# Designing an antibody Fv against a Prunus transposable element protein

The target is a transposable element protein from Prunus, possibly a single domain of it.

Target sequence: MEQSGSKTSHAEKPEKLKGTDFKRRFLDFKMVDSKPVVKQVEDLQKIIHEILAEGMKINESFQVAFLIEKLPQNWKEFKSYLKHKRKEMSMEDLIIRLRIKEDN

Starting Fv, numbered sequentially along each chain (H: marks heavy, L: light, and target residues have no prefix): VH: EVQLQQSGTVLARPGTSVKMSCKASGYTFTKSSMHWVKQRPGQGLEWIGSIRISNGETNYKQKFKGKAKLTAVTSASTAYMEVNSLTNEDSAVYYCTRVLLMLALDYWGQGTLVTVSA VL: DIQMTQTTSSLSASLGDRVTIGCRASQDIWGDVNWYQQKPDGAVRLLIYYAGVLQSGVPSRFSGSGSGTHFSLTISNLEQEDIGTYFCHQSYDPPWTFGSGTKLEIK

Co-folded model of the target and the binder:
């Protein structure tokens, strides 16, 4: 009971550093014009999966809106189209539409 | 193999209701929406509305609000459409059809013929 | 509501021909145009979605093109089984709407 001050049990620092890293990577995520959008979406999905695996929740409609906002500048017009459609789409729907657009 | 099996021909009198069914197989029923399309004899296709199977959320073309009611029973993989207050204008073939990616209607039922006559 | 216009109501062509069916939207709909075939017995199938993507199991002699407001469906090397009525469809905004159809007959 007195071992509550154990140095090894101070979970706040290790979890805070780990959580800060994922949160920073998510919030700072950016897409660039020089890389395929579908490939960059895969990068974002890895970050999201790690956040969910840590027990944190991200609402799917928020994930959709976030991905759309992060699309690179050369997709500006398609981004506008997707904002029009966003309430209709799951993440799976959105990713497939991005793949179709990029393959054209 | 995706299949949509619709209920049989209906002969109905004006002022009554009809409830038709669409049984889905070959895919995860809850992962898509079901749409319904009307075709009067010798005419084109008219969208009625849709139901998102996962949550029961419906969207109707304005002229069908209060006229058509879309429901689903997920345990039976079956969607339903009820058309009320039948008139001669409701005589048509009614199709159920699955949506692909909120873009297109990729598999269609064989249609249910409804004939309304006095 | 978005209107979809198919100005050609019927079309007669010979086996092996290349036919093109047009469709126009009353506003910009990007690529949210899909094409369906209705066989004489009433059976309906998807041919092309998102203006030009070929549906699985549809022969490659079918192709689609266009964006914005002008779209077309092309059938190369026309076959007997291609008899039917062809509809364009917009899925950009509810209510979803169809063109009036183009009936294709083989001489």
């Amino acid at each position: 009971m007195e071992q509550s001050g154990s140095k090894t049990s101070h979970a706040e620092k290790p979890e805070k550093l780990k959580g800060t890293d994922f949160k920073r990577r998510f919030l700072d995520f950016k897409m660039v014009d020089s890389k395929p959008v579908v490939k960059q979406v895969e990068d974002l999905q890895k970050i999201i999966h790690e956040i969910l695996a840590e027990g944190m929740k991200i609402n799917e409609s928020f994930q959709v809106a976030f991905l759309i906002e992060k699309l690179p500048q050369n997709w500006k017009e398609f981004k506008s189209y997707l904002k029009h459609k966003r309430k209709e789409m799951s993440m799976e729907d959105l990713i497939i539409r991005l793949r179709i657009k990029e393959d054209n | 193999e995706v299949q949509l099996q619709q209920s049989g021909t209906v002969l109905a009198r004006p002022g009554t209701s009809v409830k038709m069914s669409c049984k889905a197989s070959g895919y995860t029923f809850t992962k898509s929406s079901m749409h319904w399309v009307k075709q009067r004899p010798g005419q084109g296709l008219e969208w009625i509305g849709s139901i998102r199977i996962s949550n029961g959320e419906t969207n109707y073309k304005q002229k069908f609000k209060g006229k058509a009611k879309l429901t689903a029973v997920t345990s039976a993989s079956t969607a339903y459409m009820e058309v009320n207050s039948l008139t001669n204008e409701d005589s048509a073939v009614y199709y159920c059809t699955r949506v692909l990616l909120m873009l297109a209607l990729d598999y269609w039922g064989q249609g249910t013929l409804v004939t309304v006559s006095a | 509501d978005i209107q979809m216009t198919q100005t050609t109501s019927s079309l007669s062509a010979s086996l092996g021909d290349r036919v093109t069916i047009g469709c126009r939207a009353s506003q910009d709909i990007w690529g949210d145009v899909n094409w369906y075939q209705q066989k004489p017995d009433g059976a309906v199938r998807l041919l092309i979605y998102y203006a030009g993507v070929l549906q699985s199991g549809v022969p490659s002699r079918f192709s689609g093109s266009g964006s914005g407001t002008h779209f077309s469906l092309t059938i190369s090397n026309l076959e007997q089984e291609d008899i039917g009525t062809y509809f364009c469809h917009q899925s950009y905004d509810p209510p979803w709407t169809f063109g009036s159809g183009t009936k294709l007959e083989i001489k």

All structures and binding effects described here are computed predictions, not measurements.

## The light chain near Arg97 and Ile100

What does L:Y50L do to the starting design? L:Tyr50, in CDR-L2, rests against Ile100. The variant ranks higher and becomes the reference, the best design so far. Leucine touches both Ile100 and Arg97, so its branched side chain may suit the nonpolar parts of these helical residues.

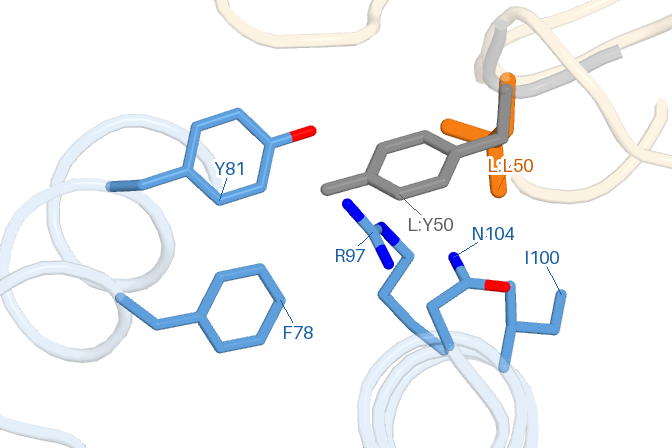
L:Y50L beside Phe78, Tyr81, Arg97, Ile100 and Asn104, with the old side chain gray, the new one orange and target residues blue. These views use one predicted model apiece and draw its polar contacts as dashes; the discussion ignores those that don't recur across predictions.

How do L:L50V and L:D93N fare together? L:Leu50 lies against Arg97 and Ile100, while L:Asp93 in CDR-L3 hydrogen-bonds to His84. The pair scores below the reference and is dropped. Asparagine keeps the hydrogen bond, but valine loses Ile100 and only grazes Arg97, making its shorter reach the likelier cause.

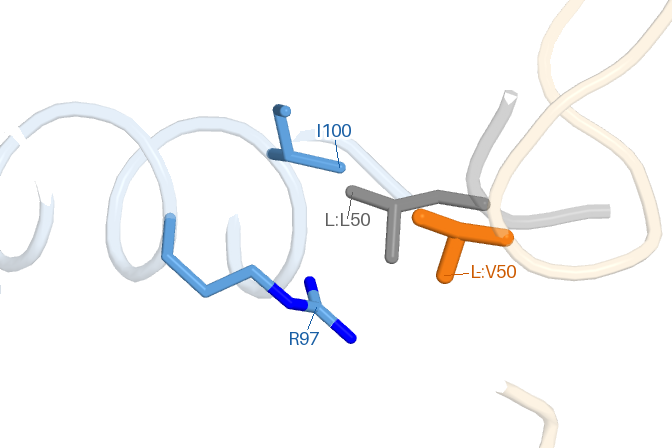
L:L50V with Arg97 and Ile100.

What about L:V33L? L:Val33, in CDR-L1, has no lasting contact with the target. The ranking hardly moves, and the reference stays. Leucine makes no steady contact either, so the extra carbon probably matters little to the interface.

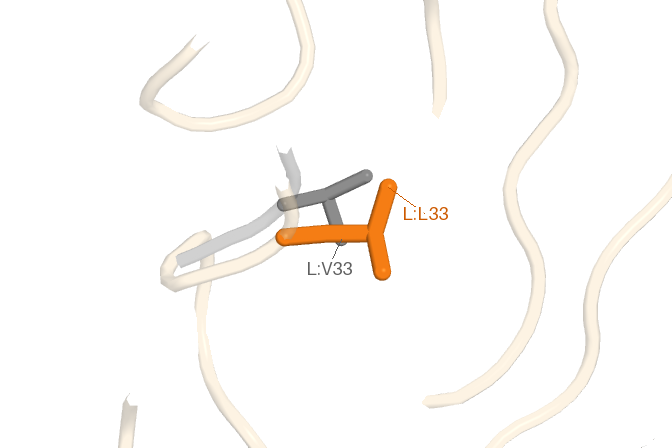
L:V33L, with no target residue near enough to draw.

## The Tyr81 and Lys85 patch

What follows from L:D32W? L:Asp32, in CDR-L1, nestles against Tyr81, hydrogen-bonds to it and forms a salt bridge with Lys85. The variant ranks far lower and is discarded. No reliable complex is predicted, plausibly because a bulky, neutral ring replaces a compact negative charge in a polar site.

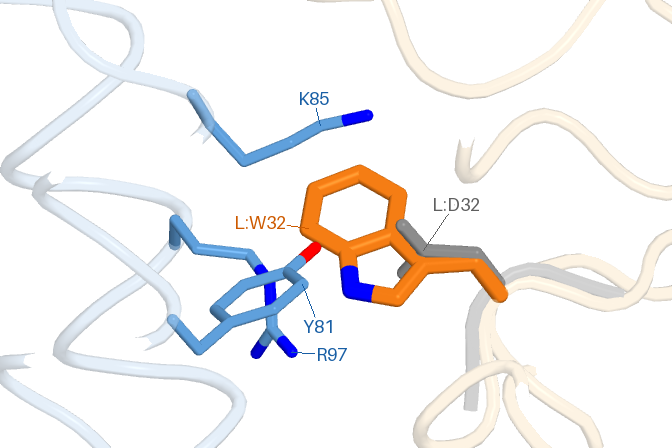
L:D32W overlaid on the reference pose, with Tyr81, Lys85 and Arg97.

How does the combination L:L50Y, L:S91N and L:Y92F compare? L:Leu50 touches Arg97 and Ile100. In CDR-L3, L:Ser91 and L:Tyr92 make backbone hydrogen bonds with Lys85, and L:Tyr92 also leans on Tyr81 and His84. This variant scores above the reference and replaces it.

The new residues keep all those contacts, suggesting that the hydroxyl of L:Tyr92 is dispensable. CDR-H3 also shifts: H:Leu101 moves from Asp93 to Glu92, and H:Met102 leaves Glu88 to lie against Asp93 with a backbone hydrogen bond. A better overall fit may explain the gain, but no single mutation can be credited.

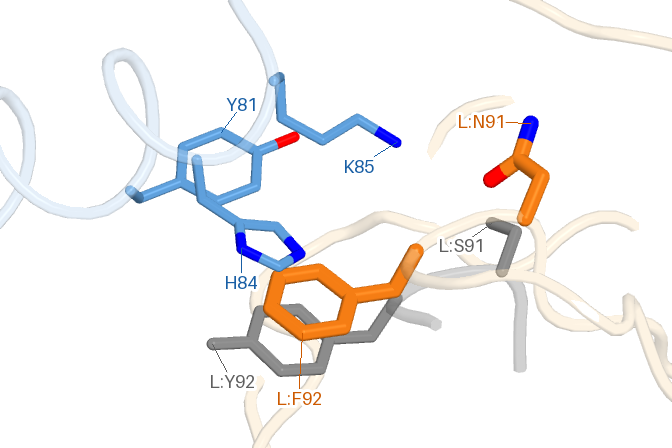
L:Y92F and L:S91N with Tyr81, His84 and Lys85.

What happens with L:D32H, L:V53I and L:D93N? L:Asp32 now pairs with Arg97 as well as Lys85 and Tyr81, L:Val53 brushes Ile100, and L:Asp93 hydrogen-bonds to His84. The set is predicted to be very damaging and is rejected. The model finds no dependable binding position. Losing the charge of L:Asp32 is a plausible cause, though the other mutations may contribute.

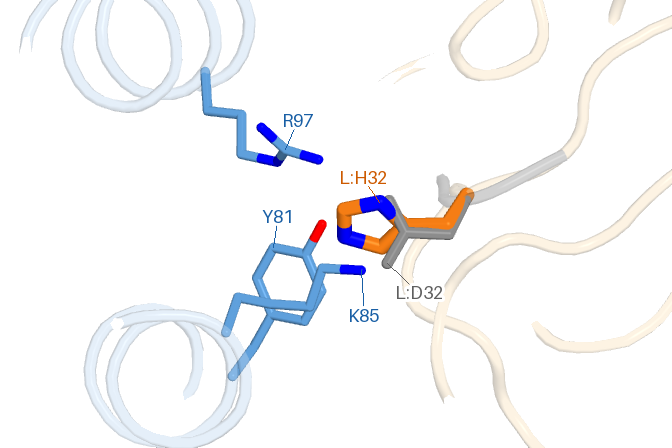
L:D32H overlaid on the reference pose, with Tyr81, Lys85 and Arg97.

Where do H:L101E, L:D32S and L:Y50F lead? H:Leu101 touches Glu92, L:Asp32 sits among Tyr81, Lys85 and Arg97, and L:Tyr50 covers Arg97 and Ile100. The variant falls far below the reference, which stands. Its placement is uncertain. Serine cannot form the salt bridges, and glutamate may be repelled by Glu92 and Asp93, so either could be responsible.

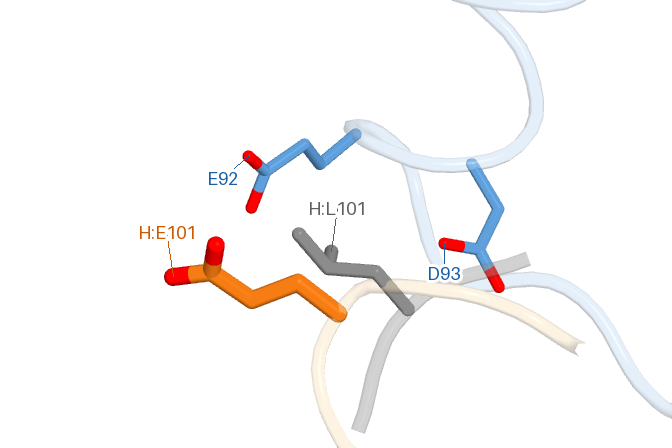
H:L101E overlaid on the reference pose, with Glu92 and Asp93.

## CDR-H3 and the neighboring light-chain loops

What is the effect of H:L103G, L:W30Y and L:N91H? H:Leu103 touches Glu88, L:Trp30 lies against Phe78 and Tyr81, and L:Asn91 has a backbone hydrogen bond with Lys85. The set is predicted to be tolerated, but offers no gain and is not kept. Glycine gives up Glu88, tyrosine holds only Tyr81, and histidine preserves the backbone bond, while L:Phe92 loses its own bond to Lys85. The lost contacts may be minor, or the mutations may offset one another.

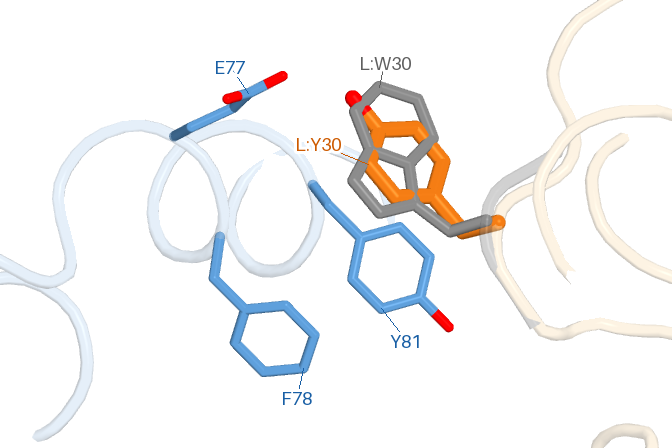
L:W30Y with Glu77, Phe78 and Tyr81.

How does L:W96Q turn out? L:Trp96, in CDR-L3, makes no consistent contact with the target. The mutation is expected to hurt badly and is left behind. No trustworthy pose emerges, which target contacts cannot explain. This position commonly lies between the heavy and light domains, so the ring may support the binding loops.

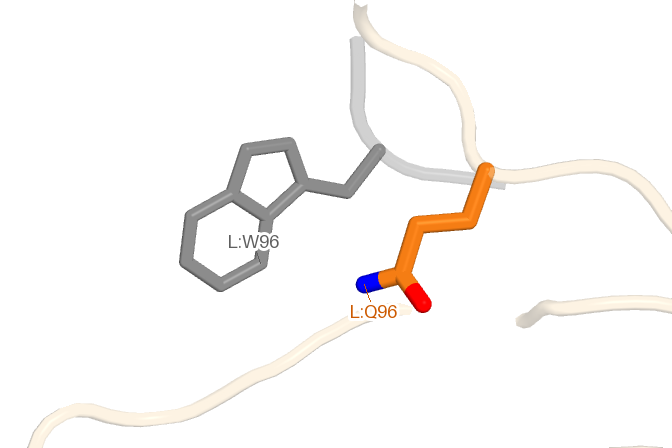
L:W96Q, with no target residue within drawing range.

What comes of pairing H:L103P with L:D32E? H:Leu103 rests on Glu88, and L:Asp32 engages Tyr81, Lys85 and Arg97. The pair ranks far lower, leaving the reference in place. The complex cannot be modelled with confidence. Glutamate keeps the charge but may be too long, and proline may distort CDR-H3; this variant cannot separate the two.

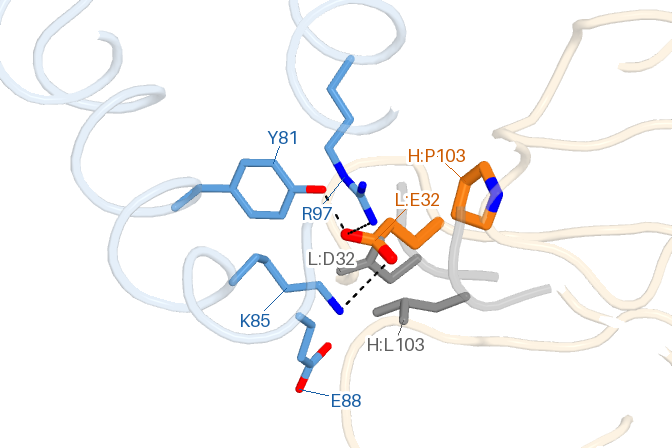
L:D32E and H:L103P with Tyr81, Lys85, Glu88 and Arg97.

What does H:L101R change? H:Leu101 sits against Glu92. The variant scores level with the reference and is not adopted. Arginine keeps that contact and adds a salt bridge to Glu92. The attraction may be cancelled by the cost of shedding water and restraining a flexible side chain.

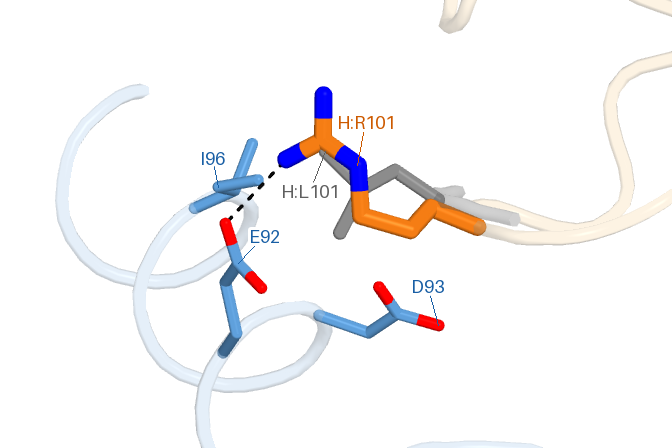
H:L101R with Glu92, Asp93 and Ile96.

How do H:L101V, L:D32Y and L:Y50F perform? The original residues meet, respectively, Glu92, the cluster of Tyr81, Lys85 and Arg97, and the surface of Arg97 and Ile100. The variant scores far below the reference and is set aside. Its binding position is unresolved. A large ring replacing L:Asp32 is the main suspect, given the earlier tryptophan result.

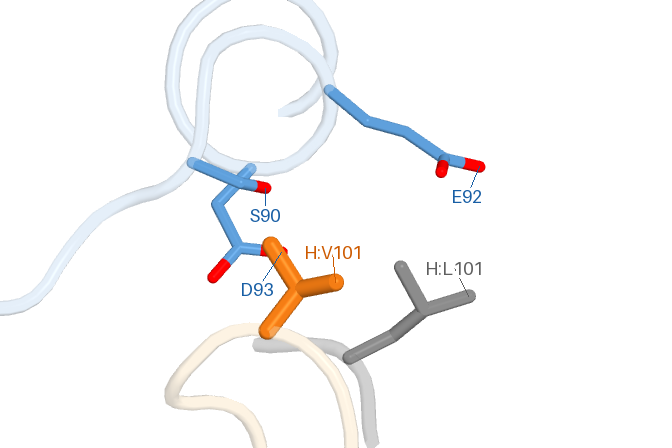
H:L101V overlaid on the reference pose, with Ser90, Glu92 and Asp93.

What about H:L103F, L:Y50L and L:D93M together? H:Leu103 contacts Glu88, L:Tyr50 contacts Arg97 and Ile100, and L:Asp93 hydrogen-bonds to His84. The combination is expected to hurt severely and is not carried forward. It yields no convincing pose. Since L:Y50L ranked higher in the starting design, crowding by phenylalanine or the nonpolar methionine seems a likelier cause, although leucine could behave differently here.

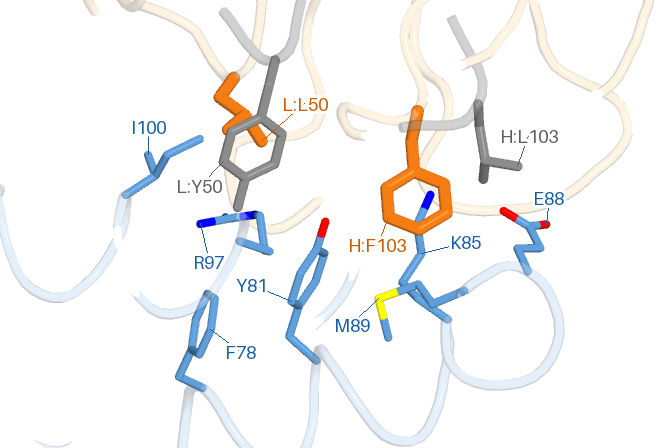
H:L103F and L:Y50L with Phe78, Tyr81, Lys85, Glu88, Met89, Arg97 and Ile100.

## Glu88 and the interface margins

What do H:N55D and L:P94K bring? H:Asn55, in CDR-H2, has no steady target contact, and L:Pro94 in CDR-L3 only skims Glu88. The pair is predicted to be advantageous and becomes the reference. Lysine forms a salt bridge with Glu88, H:Asp55 makes no lasting contact, and L:Asp93 loses its hydrogen bond to His84. The new charge pair is a plausible reason, though neither mutation is tested alone.

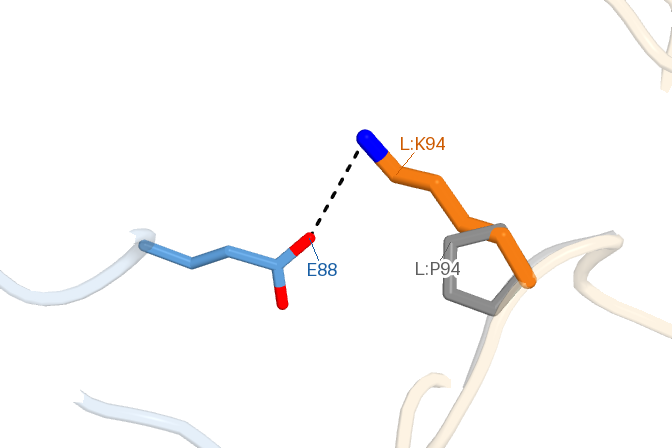
L:P94K with Glu88.

How does H:L103G behave alone? H:Leu103 still lies against Glu88. The variant ranks about the same, so leucine stays. That contact disappears, along with the L:Lys94 salt bridge and the backbone bond between L:Phe92 and Lys85. None seems indispensable, which cautions against crediting the preceding gain wholly to the salt bridge.

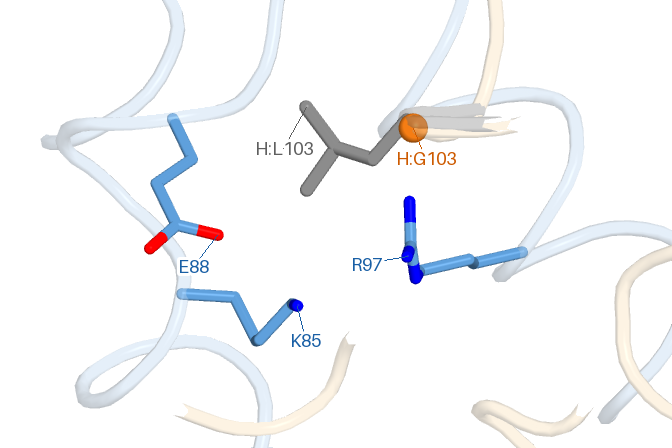
H:L103G with Lys85, Glu88 and Arg97.

And what does L:V33L do in this background? L:Val33 remains without a steady target contact. The mutation is predicted to be neutral and is not retained. Leucine again gains no contact, suggesting that either aliphatic side chain serves here.

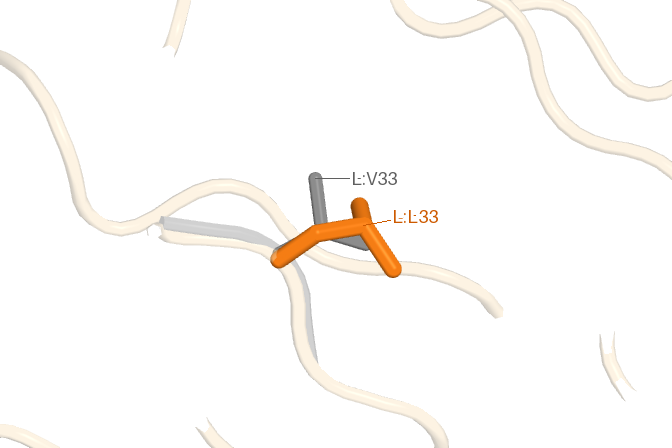
L:V33L, with no target residue close enough to show.

## What this target wants

The best design carries H:N55D, L:S91N, L:Y92F and L:P94K, with L:Tyr50 restored. It ranks far higher than the start, and its interface is predicted with confidence.

Final sequence: VH: EVQLQQSGTVLARPGTSVKMSCKASGYTFTKSSMHWVKQRPGQGLEWIGSIRISDGETNYKQKFKGKAKLTAVTSASTAYMEVNSLTNEDSAVYYCTRVLLMLALDYWGQGTLVTVSA VL: DIQMTQTTSSLSASLGDRVTIGCRASQDIWGDVNWYQQKPDGAVRLLIYYAGVLQSGVPSRFSGSGSGTHFSLTISNLEQEDIGTYFCHQNFDKPWTFGSGTKLEIK

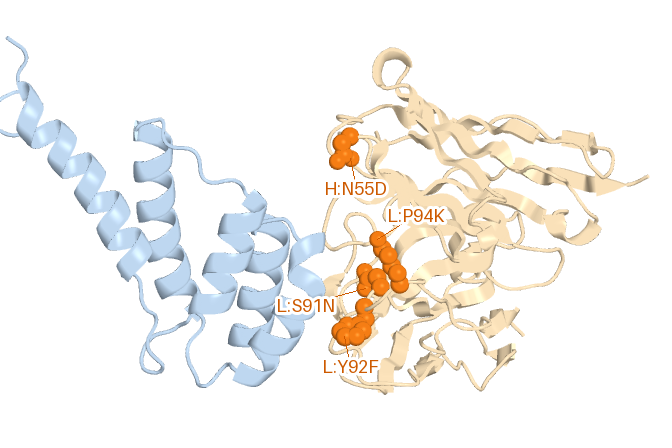
The final complex, with the target pale blue, the binder pale orange and side chains that differ from the start as orange spheres.

The predictions favor a short, acidic L:Asp32 meeting Tyr81, Lys85 and Arg97 on the target's helices. Every variant replacing it ranks far lower, although only tryptophan is tested alone. Around it, they favor aromatic rings at L:30 against Tyr81 and at L:92 against Tyr81 and His84, with a backbone hydrogen bond between L:91 and Lys85. Position L:50 appears to need enough length to reach Arg97 and Ile100, as tyrosine and leucine do.

In CDR-H3, H:Met102 lies along Asp93, Ile96 and Arg97, though it is never varied. H:101 accepts leucine or arginine beside Glu92, and H:103 accepts leucine or glycine. A lysine at L:94 complements Glu88, but an added salt bridge does not guarantee a higher rank.

The predictions argue against replacing L:Asp32 or L:Trp96, even though the latter has no steady target contact. With less certainty, because these mutations come in combinations, they also disfavor valine at L:50, methionine at L:93, glutamate at H:101, and proline or phenylalanine at H:103.